Fitting a nanobody to a gluconate 2-dehydrogenase subunit 3 family protein

How do you cover a greasy surface without stranding the charges beside it? This site on a bacterial gluconate 2-dehydrogenase subunit 3 family protein mixes hydrophobic side chains, which favor burial, with acidic ones, which need water or a polar partner.

The target sequence: MTESEMQKALDAALSRRRFLAGVALHGGALVAMQLPRTVRAAMTQSTPQVFTALEWRSIEAVTFRILPSQDGAGAREAQCINFIDKALAHEEAAMLPIYRAGIPALKAVATARHGKDFPELEGGQQDALLVSLQDGVAEGWSEADLPSSDFFETLRIHTLIGFLADPSYGGNRDYVGWKWVGYPGPRHSEGGYSPAQMIGKAPIHPIWKGR

The starting nanobody: AVQLQASGGGFVQPGGSLRLSCAASGFTFSSFYMGWFRQAPGKEREFVSAISYSGGSTYYADSVKGRFTISRDNSKNTVYLQMNSLRAEDTATYYCARRGSNFIAFVGTMVFYSVWGQGTQVTVSS

The two are predicted to dock like this:
């Protein structure tokens, strides 16, 4: 990996950390929308609504690299893939074409590089591939009307929303995302974030795994 | 290349009005929520307003609600911010941004905006 590629990978990791800290700093602007009970029930089920089994597996594997498990908290534990599938049937329906075009293009790049579909690659191979999509330099990316960087950014943002949105939207299972960022849930003034925690000046202790 | 170019800033007296424009290129504009943020000197960038991809839903920070109106023209790939009853505390650089999601939660959360314009200066003083 060149020095420039190393710096870009480091910037992506720092962006992910800053991303989560930024959401915690703006936690008061996060809106838990109340959906009808029947829609909420459909959104929490793990049965695919828009993804085929192959599409689900491919996108799920991407979410695991974007937000890997750390101390029992990541895209896997939050079921970010379930959020994405349910959101594409509802709020994110206009973005379904991005997934329909990007998933075959992802497979083409993975196959050209390693002879396998993306989910079957080793983690380091998956990460290197995703960095190349983010940077817009992936050989074999064939979608002229969908830059690979836009596909990656869509996945990154949807994965993070799935980690942090209200569990009624199908992700953030067992509040794992809220626990990770130190969001204590609905509360009165004495039990909420301190001003220092809201701006990252004091530590937010992890609350998952028996905290 | 994906680009957002904000314009329409300037100097205005308190109580006055300005209309900001943000021209978009390099992407399917009608598929994305758009937002306006602002940053006063020495302050963190803050949410001002957002609009859904169709224009059917609009969102405002409490500090500007009732005074500012966001709109869009998908045929011109442009989002607008009409700013009325301007106050000294509205002085800031205003940035337009493309939201990376149409999910209705986190509409005002800056980290979910994936493309940013260079900004346009608005100065409100007597």
């Amino acid at each position: 990996m060149t020095e420039s590629e190393m710096q870009k990978a480091l910037d992506a990791a720092l962006s992910r950390r800053r991303f989560l800290a930024g959401v915690a700093l703006h936690g008061g602007a996060l809106v838990a929308m109340q959906l009808p009970r029947t829609v909420r029930a459909a959104m929490t089920q793990s049965t695919p609504q828009v993804f085929t089994a192959l599409e689900w597996r491919s996108i799920e594997a991407v979410t695991f690299r974007i937000l890997p498990s750390q101390d029992g908290a990541g895209a896997r534990e939050a079921q970010c893939i379930n959020f994405i599938d349910k959101a594409l049937a509802h709020e994110e329906a206009a973005m379904l074409p991005i997934y329909r075009a990007g998933i075959p293009a992802l497979k083409a790049v993975a196959t050209a590089r390693h002879g396998k579909d993306f989910p079957e690659l080793e983690g380091g191979q998956q990460d290197a591939l995703l960095v190349s999509l983010q940077d817009g330099v992936a050989e074999g990316w064939s979608e002229a009307d969908l830059p690979s960087s836009d596909f990656f950014e869509t996945l990154r943002i949807h994965t993070l929303i799935g980690f942090l949105a209200d569990p009624s939207y199908g992700g953030n299972r067992d509040y794992v995302g809220w626990k990770w960022v130190g969001y204590p849930g609905p509360r009165h003034s004495e039990g909420g974030y301190s001003p220092a925690q809201m701006i990252g000046k004091a530590p937010i202790h992890p609350i998952w795994k028996g905290r | 290349a994906v680009q957002l170019q904000a314009s329409g800033g300037g100097f205005v007296q308190p109580g006055g009005s300005l209309r900001l424009s943000c021209a978009a290129s390099g992407f399917t504009f009608s598929s994305f929520y758009m937002g306006w943020f602002r940053q006063a000197p020495g302050k963190e960038r803050e949410f001002v307003s957002a609009i859904s991809y169709s224009g059917g839903s609009t969102y405002y920070a409490d500090s500007v609600k009732g005074r500012f109106t966001i709109s869009r023209d998908n045929s011109k790939n442009t989002v607008y911010l009409q700013m009325n009853s301007l106050r000294a505390e509205d002085t800031a650089t205003y940035y337009c941004a493309r939201r990376g999601s149409n999910f209705i939660a986190f509409v005002g959360t800056m980290v979910f905006y994936s493309v940013w314009g260079q900004g346009t200066q608005v100065t409100v003083s007597s």

The structures and binding effects described here all come from model predictions, and experiments might tell a different story. Residues are numbered sequentially along each chain, without an antibody numbering scheme. The nanobody initially engages the target mostly through its third binding loop, CDR3. Each step is made on, and compared with, the best design so far, called the template.

Step 1. Problem: Binder F112, in CDR3, rests against target I157, L160 and I161. What does F to Y at position 112 do? Solution: The modelled interface deteriorates. No reliable binding pose emerges, so the cause is uncertain, but a hydroxyl would probably be costly to bury among these hydrocarbon side chains.

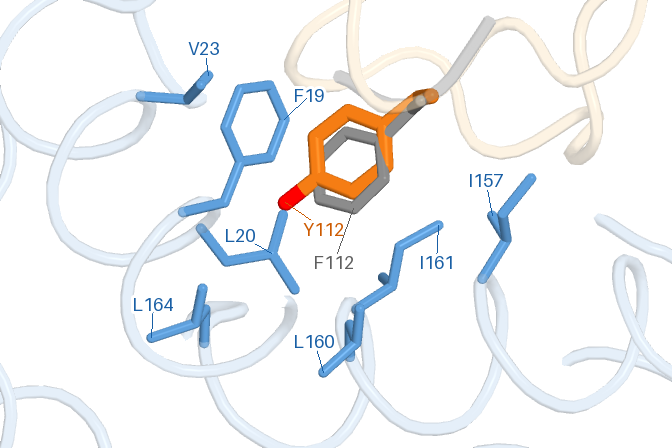
F to Y at position 112, with the old side chain in gray, the new one in orange and target residues, including I157, L160 and I161, in blue. Throughout, dashed lines are the polar contacts of just the one model drawn; the discussion ignores those that don't recur across predictions.

Step 2. Problem: Binder S101 hydrogen-bonds to target E92. How does S to M at position 101 fare? Solution: It underperforms in silico, and the nanobody cannot be placed with confidence. Methionine is bulkier and lacks serine's hydroxyl, and either difference could be responsible.

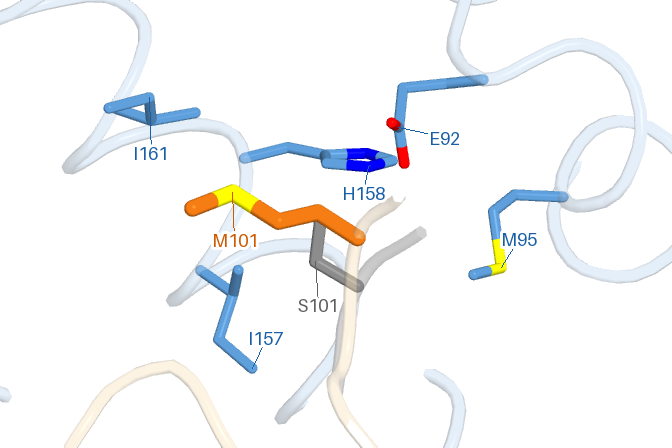
S to M at position 101, with target E92, M95, I157, H158 and I161.

Step 3. Problem: Binder G100 only grazes target M95, I157 and H158. What follows from G to R at position 100? Solution: The swap is predicted to be deleterious. There is no dependable pose to inspect, but the loop may need glycine's small size or backbone freedom here.

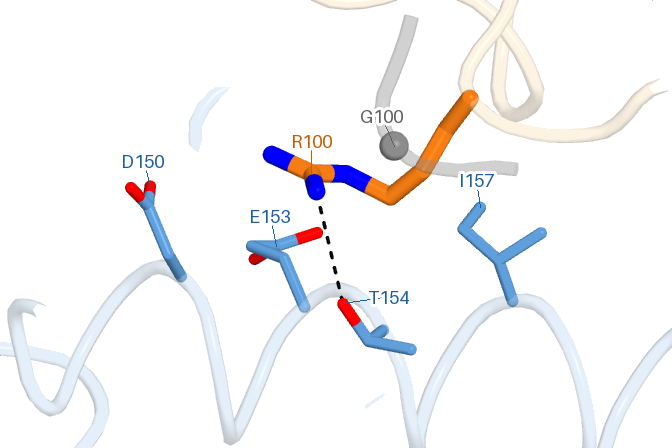
G to R at position 100, with target D150, E153, T154 and I157.

Step 4. Problem: The hydrogen-bond partner of binder S101, target E92, is negatively charged. What about S to R at position 101? Solution: This variant comes out behind in the prediction, with its placement unresolved. As with methionine, a long side chain may not fit, even when its charge is complementary.

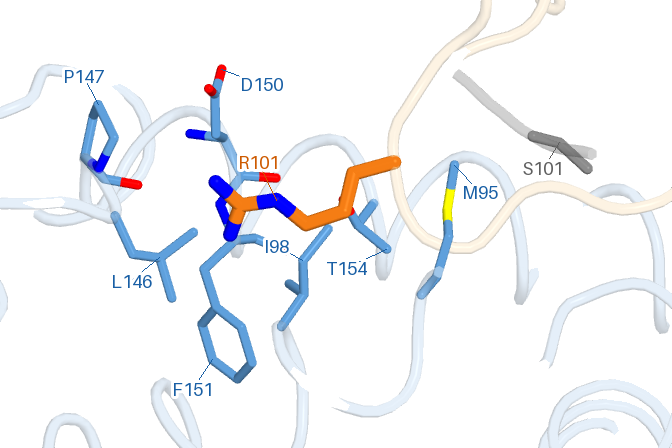
S to R at position 101, laid onto the earlier design's pose, with target M95, I98, D150 and T154.

Step 5. Problem: Binder R98 makes marginal contact with target D150. How does R to K at position 98 compare? Solution: The swap is expected to reduce affinity, and it yields no trustworthy pose. Lysine keeps the charge, so arginine's reach or its forked hydrogen-bonding group may be what matters.

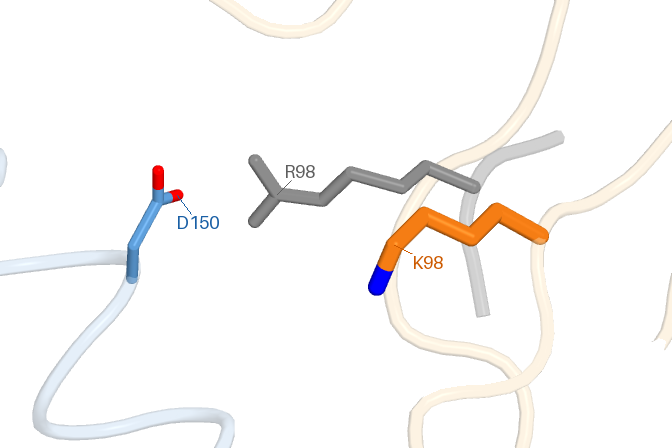
R to K at position 98, with target D150.

Step 6. Problem: Binder F103 nestles among target F83, E91, I161, A165 and Y169, with a backbone hydrogen bond to E92. What does F to Y at position 103 change? Solution: It is predicted to be neutral, and the starting design remains the template. In a shifted pose, tyrosine keeps target I161, A165 and Y169 and hydrogen-bonds to the backbone of D166. That gain may be offset by losing its other contacts, along with those of binder I104 with target M33 and binder F106 with target L30.

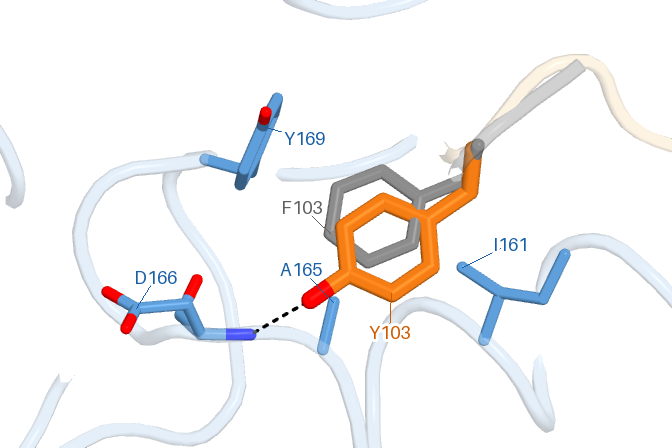
F to Y at position 103, with the old binder laid onto the new pose beside target I161, A165, D166 and Y169.

Step 7. Problem: Binder I104 leans on target M33. What happens with I to H at position 104? Solution: The modelled interface improves greatly, and this variant becomes the template. Histidine lies against target E91 and Y169, hydrogen-bonds to both and adds a backbone hydrogen bond to E91, although binder F106 loses target L30. A compact polar ring probably satisfies groups that isoleucine's side chain cannot.

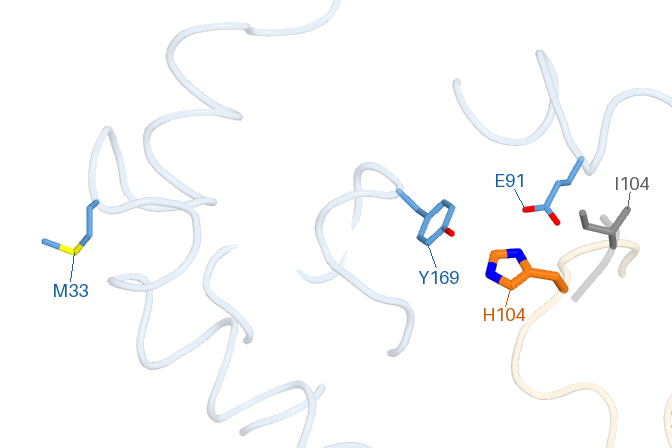
I to H at position 104, with target M33, E91 and Y169.

Step 8. Problem: Binder M110 has no stable target contact, while V111 makes a backbone hydrogen bond to target R156. What do M to R at position 110 and V to E at position 111 do together? Solution: The pair outperforms the template in silico, and both swaps are carried forward. R110 brushes target H26, while E111 keeps the backbone bond and settles against target V23 and A24. The added contact may help, but neither swap can be credited alone.

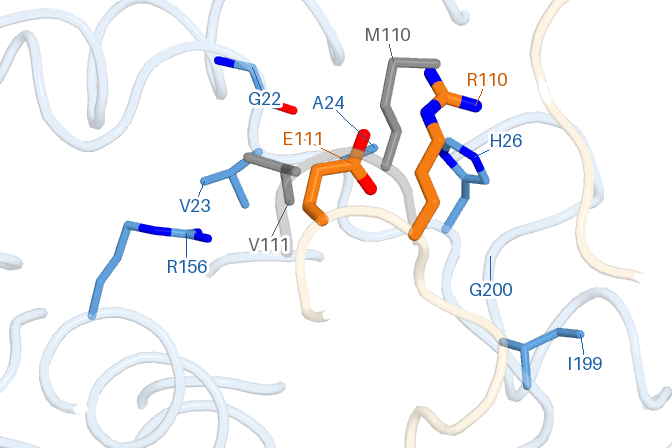
M to R at position 110 and V to E at position 111, with target V23, A24, H26 and R156.

Step 9. Problem: Binder Y53, in CDR2, makes no consistent contact with the target. What is the effect of Y to N at position 53? Solution: The swap is expected to enhance affinity and joins the template. The pose moves, and asparagine only skims target A94, too little contact to explain the gain.

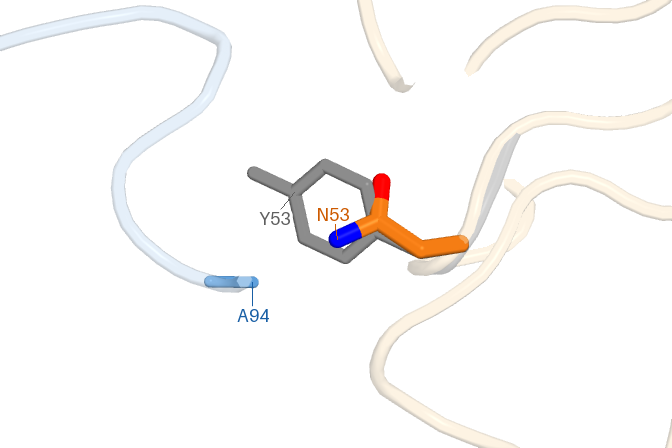
Y to N at position 53, with the old binder laid onto the new pose beside target A94.

Step 10. Problem: Binder T109 also lacks a regular partner on the target. How does T to S at position 109 turn out? Solution: It comes out behind in the prediction, so threonine stays. Serine touches target V23, which does not account for the loss. Threonine's branched side chain may help shape the loop.

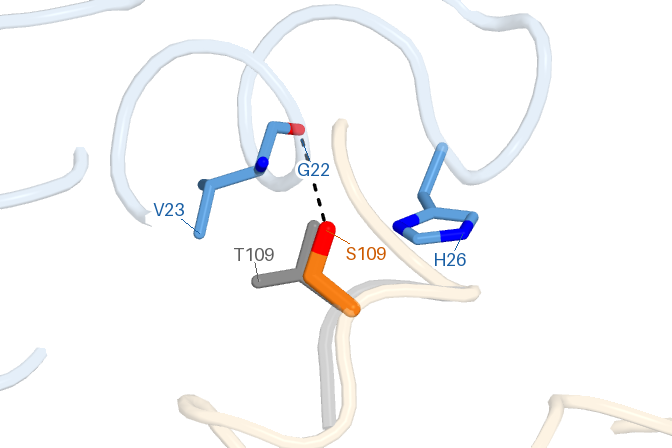
T to S at position 109, with the old binder laid onto the new pose beside target G22, V23 and H26.

Step 11. Problem: Binder F112 still covers target I157, L160 and I161. What comes of F to W at position 112? Solution: The modelled interface deteriorates sharply. Tryptophan keeps those partners and reaches target V23, but the pose shifts, binder F106 leaves target L164, and binder E111 loses its backbone bond to target R156. Together with the tyrosine result, this suggests a space sized for phenylalanine.

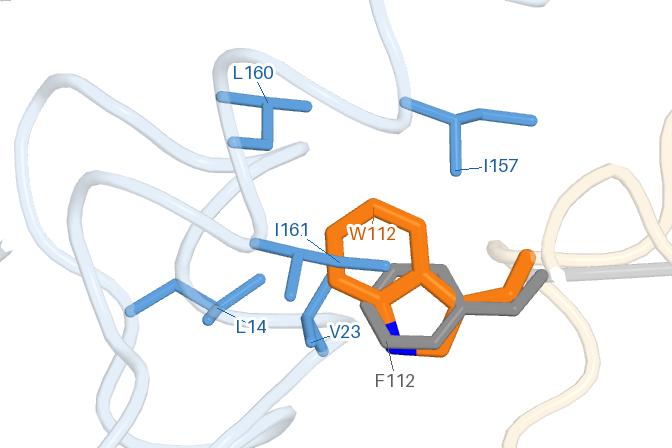
F to W at position 112, with target V23, I157, L160 and I161.

Step 12. Problem: Binder H104 hydrogen-bonds to target E91 and Y169. Where does H to R at position 104 lead? Solution: The variant underperforms in silico. Arginine forms a salt bridge with E91 and retains the backbone bond, but loses Y169. Engaging both target residues appears to be worth more than pairing charges with one.

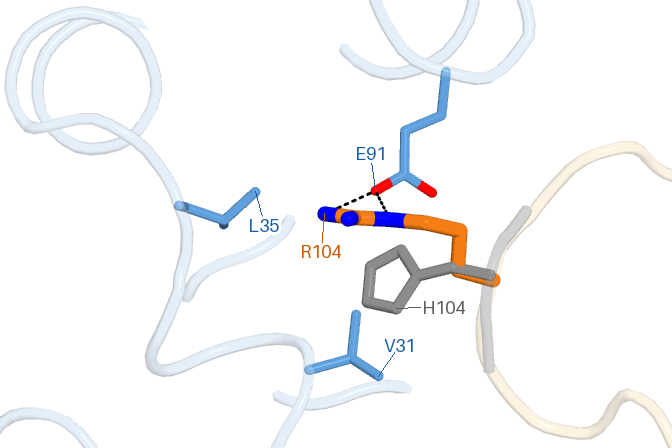
H to R at position 104, with the old binder laid onto the new pose beside target V31, L35 and E91.

Step 13. Problem: The ring of binder F103 sits among target F83, E91, I161, A165 and Y169. How does the design respond to F to S at position 103? Solution: The swap is predicted to be strongly deleterious. Serine retains only target I161 and the backbone bond to E92, and binder H104 loses its hold on target E91. An aromatic ring here probably both fills the pocket and positions its neighbor.

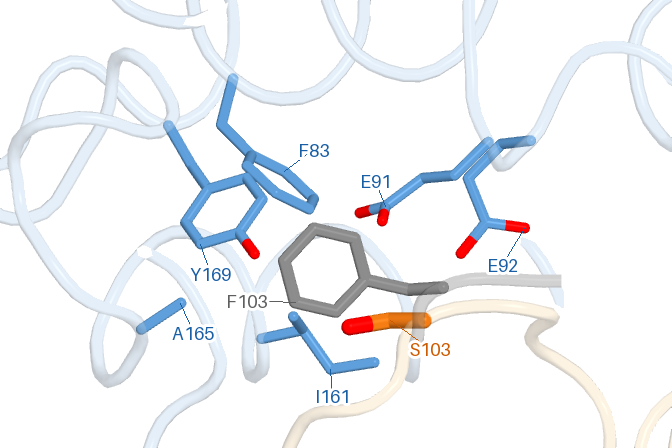
F to S at position 103, with target F83, E91, E92, I161, A165 and Y169.

Step 14. Problem: In the current template, binder S101 still hydrogen-bonds to target E92. What does S to D at position 101 bring? Solution: It is expected to reduce affinity substantially, and no credible pose is found. Aspartate, like the other replacements here, is larger than serine, and its charge probably also repels E92.

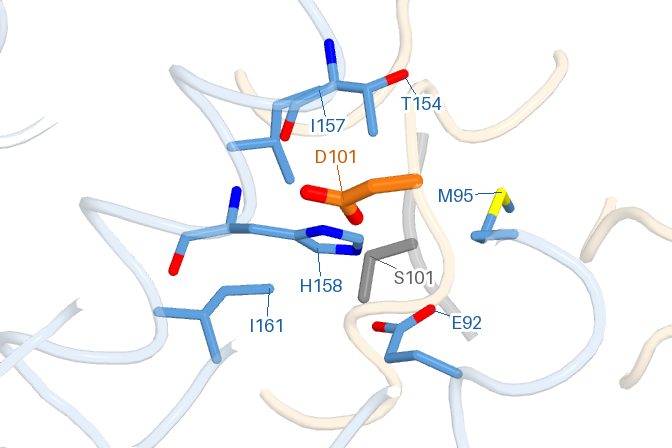
S to D at position 101, laid onto the earlier design's pose, with target E92, M95, I157 and H158.

Step 15. Problem: Binder A105 has no lasting contact with the target. How does A to G at position 105 perform? Solution: The prediction puts it about level with the template, which keeps alanine. Glycine lightly touches target V31, while binder F103 slips off target E91. Alanine's methyl group seems to matter little overall.

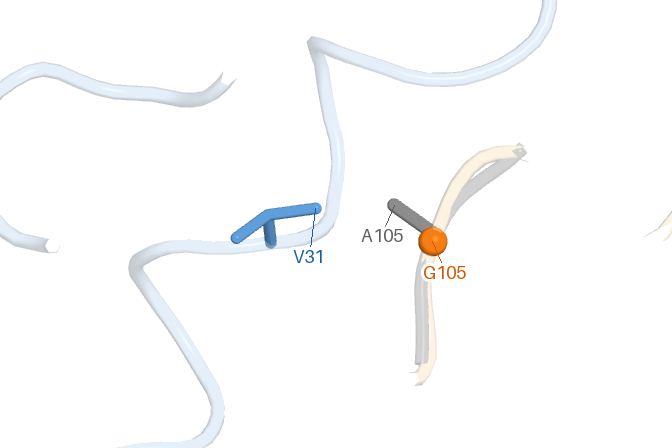
A to G at position 105, with the old binder laid onto the new pose beside target V31.

Step 16. Problem: Binder F32, in CDR1, lies against target M95. What results from F to Y at position 32? Solution: The modelled interface is about as good as before, and the template is unchanged. Tyrosine preserves the M95 contact, suggesting that the ring does the work and the hydroxyl is simply tolerated.

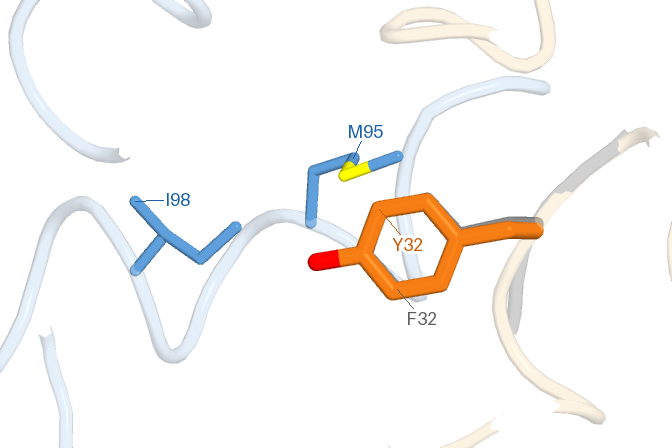
F to Y at position 32, with target M95 and I98.

Step 17. Problem: Binder H104 links target E91 and Y169, and binder E111 has a backbone bond to target R156. What happens with H to Y at position 104 plus E to G at position 111? Solution: The pair comes out far behind in the prediction. In an altered pose, tyrosine hydrogen-bonds to target Y169 and meets V31, A32 and M33, but gives up E91. Glycine keeps the R156 bond. Losing E91, loosening the loop or both could be to blame.

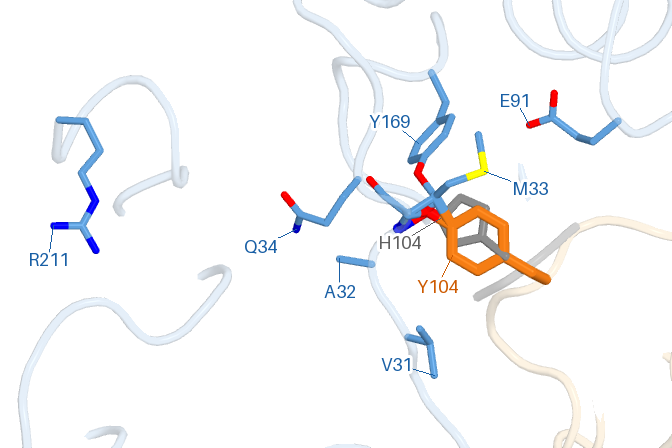
H to Y at position 104, with target V31, A32, M33, E91 and Y169.

Step 18. Problem: Binder G108 makes no persistent target contact. What does G to Y at position 108 do? Solution: It underperforms by a wide margin in silico. The pose changes, yet tyrosine finds no stable partner either, so contacts offer no explanation. The loop may rely on a backbone shape that glycine adopts more easily.

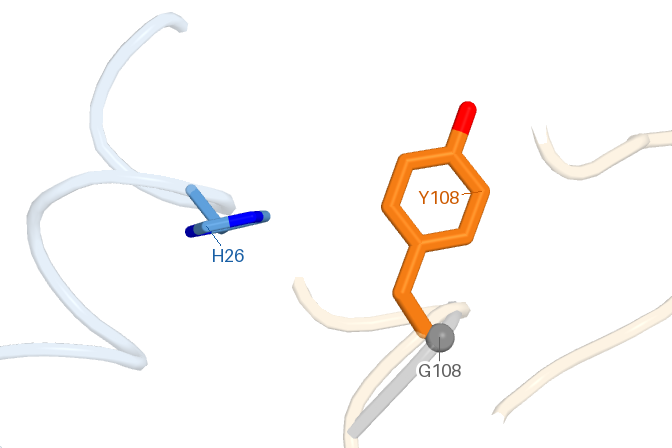
G to Y at position 108, with the old binder laid onto the new pose beside target H26.

The best design in the series is the template from step 9. It carries Y to N at position 53, I to H at position 104, M to R at position 110 and V to E at position 111. It comes out far ahead of the start in the prediction, with a confidently modelled interface.

Its sequence: AVQLQASGGGFVQPGGSLRLSCAASGFTFSSFYMGWFRQAPGKEREFVSAISNSGGSTYYADSVKGRFTISRDNSKNTVYLQMNSLRAEDTATYYCARRGSNFHAFVGTREFYSVWGQGTQVTVSS

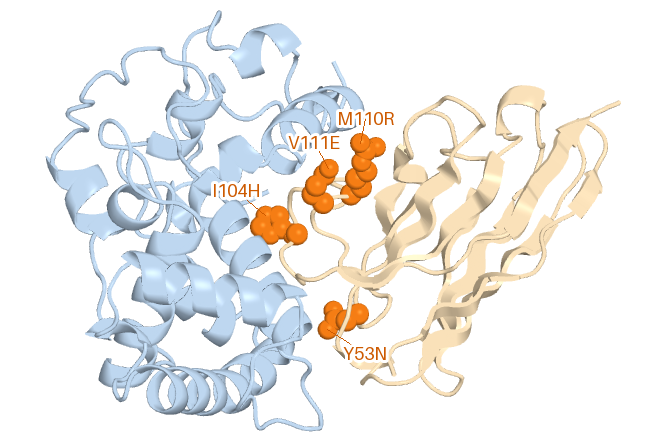
The whole final complex, with the target in pale blue, the binder in pale orange and the side chains that differ from the start as orange spheres.

So what does this target want from a binder? The predictions favor aromatic rings of the right size on its hydrophobic helices. Binder F103 fills the space among target F83, I161, A165 and Y169, binder F106 covers target I161, L164 and A165, and binder F112 covers target I157, L160 and I161. From CDR1, F32 adds a ring against target M95. Tyrosine is tolerated at positions 32 and 103, while position 112 prefers phenylalanine to either larger alternative.

Around these rings, the predictions favor well-placed polar groups. Histidine at binder position 104 bridges target E91 and Y169, a small serine at 101 hydrogen-bonds to target E92, and arginine at 98 forms a salt bridge with target D150 in the final model. Backbone hydrogen bonds tie binder N102 and F103 to target E92, and binder E111 to target R156. Binder N53 and the pairing of R110 with E111 are also favored, for less clear reasons.

The predictions argue against bulk or negative charge at binder position 101, removing the ring at 103, and putting large residues in place of the glycines at 100 and 108. Even conservative swaps at 98 and 109 carry a predicted cost, so a residue with little target contact should not be assumed free to change.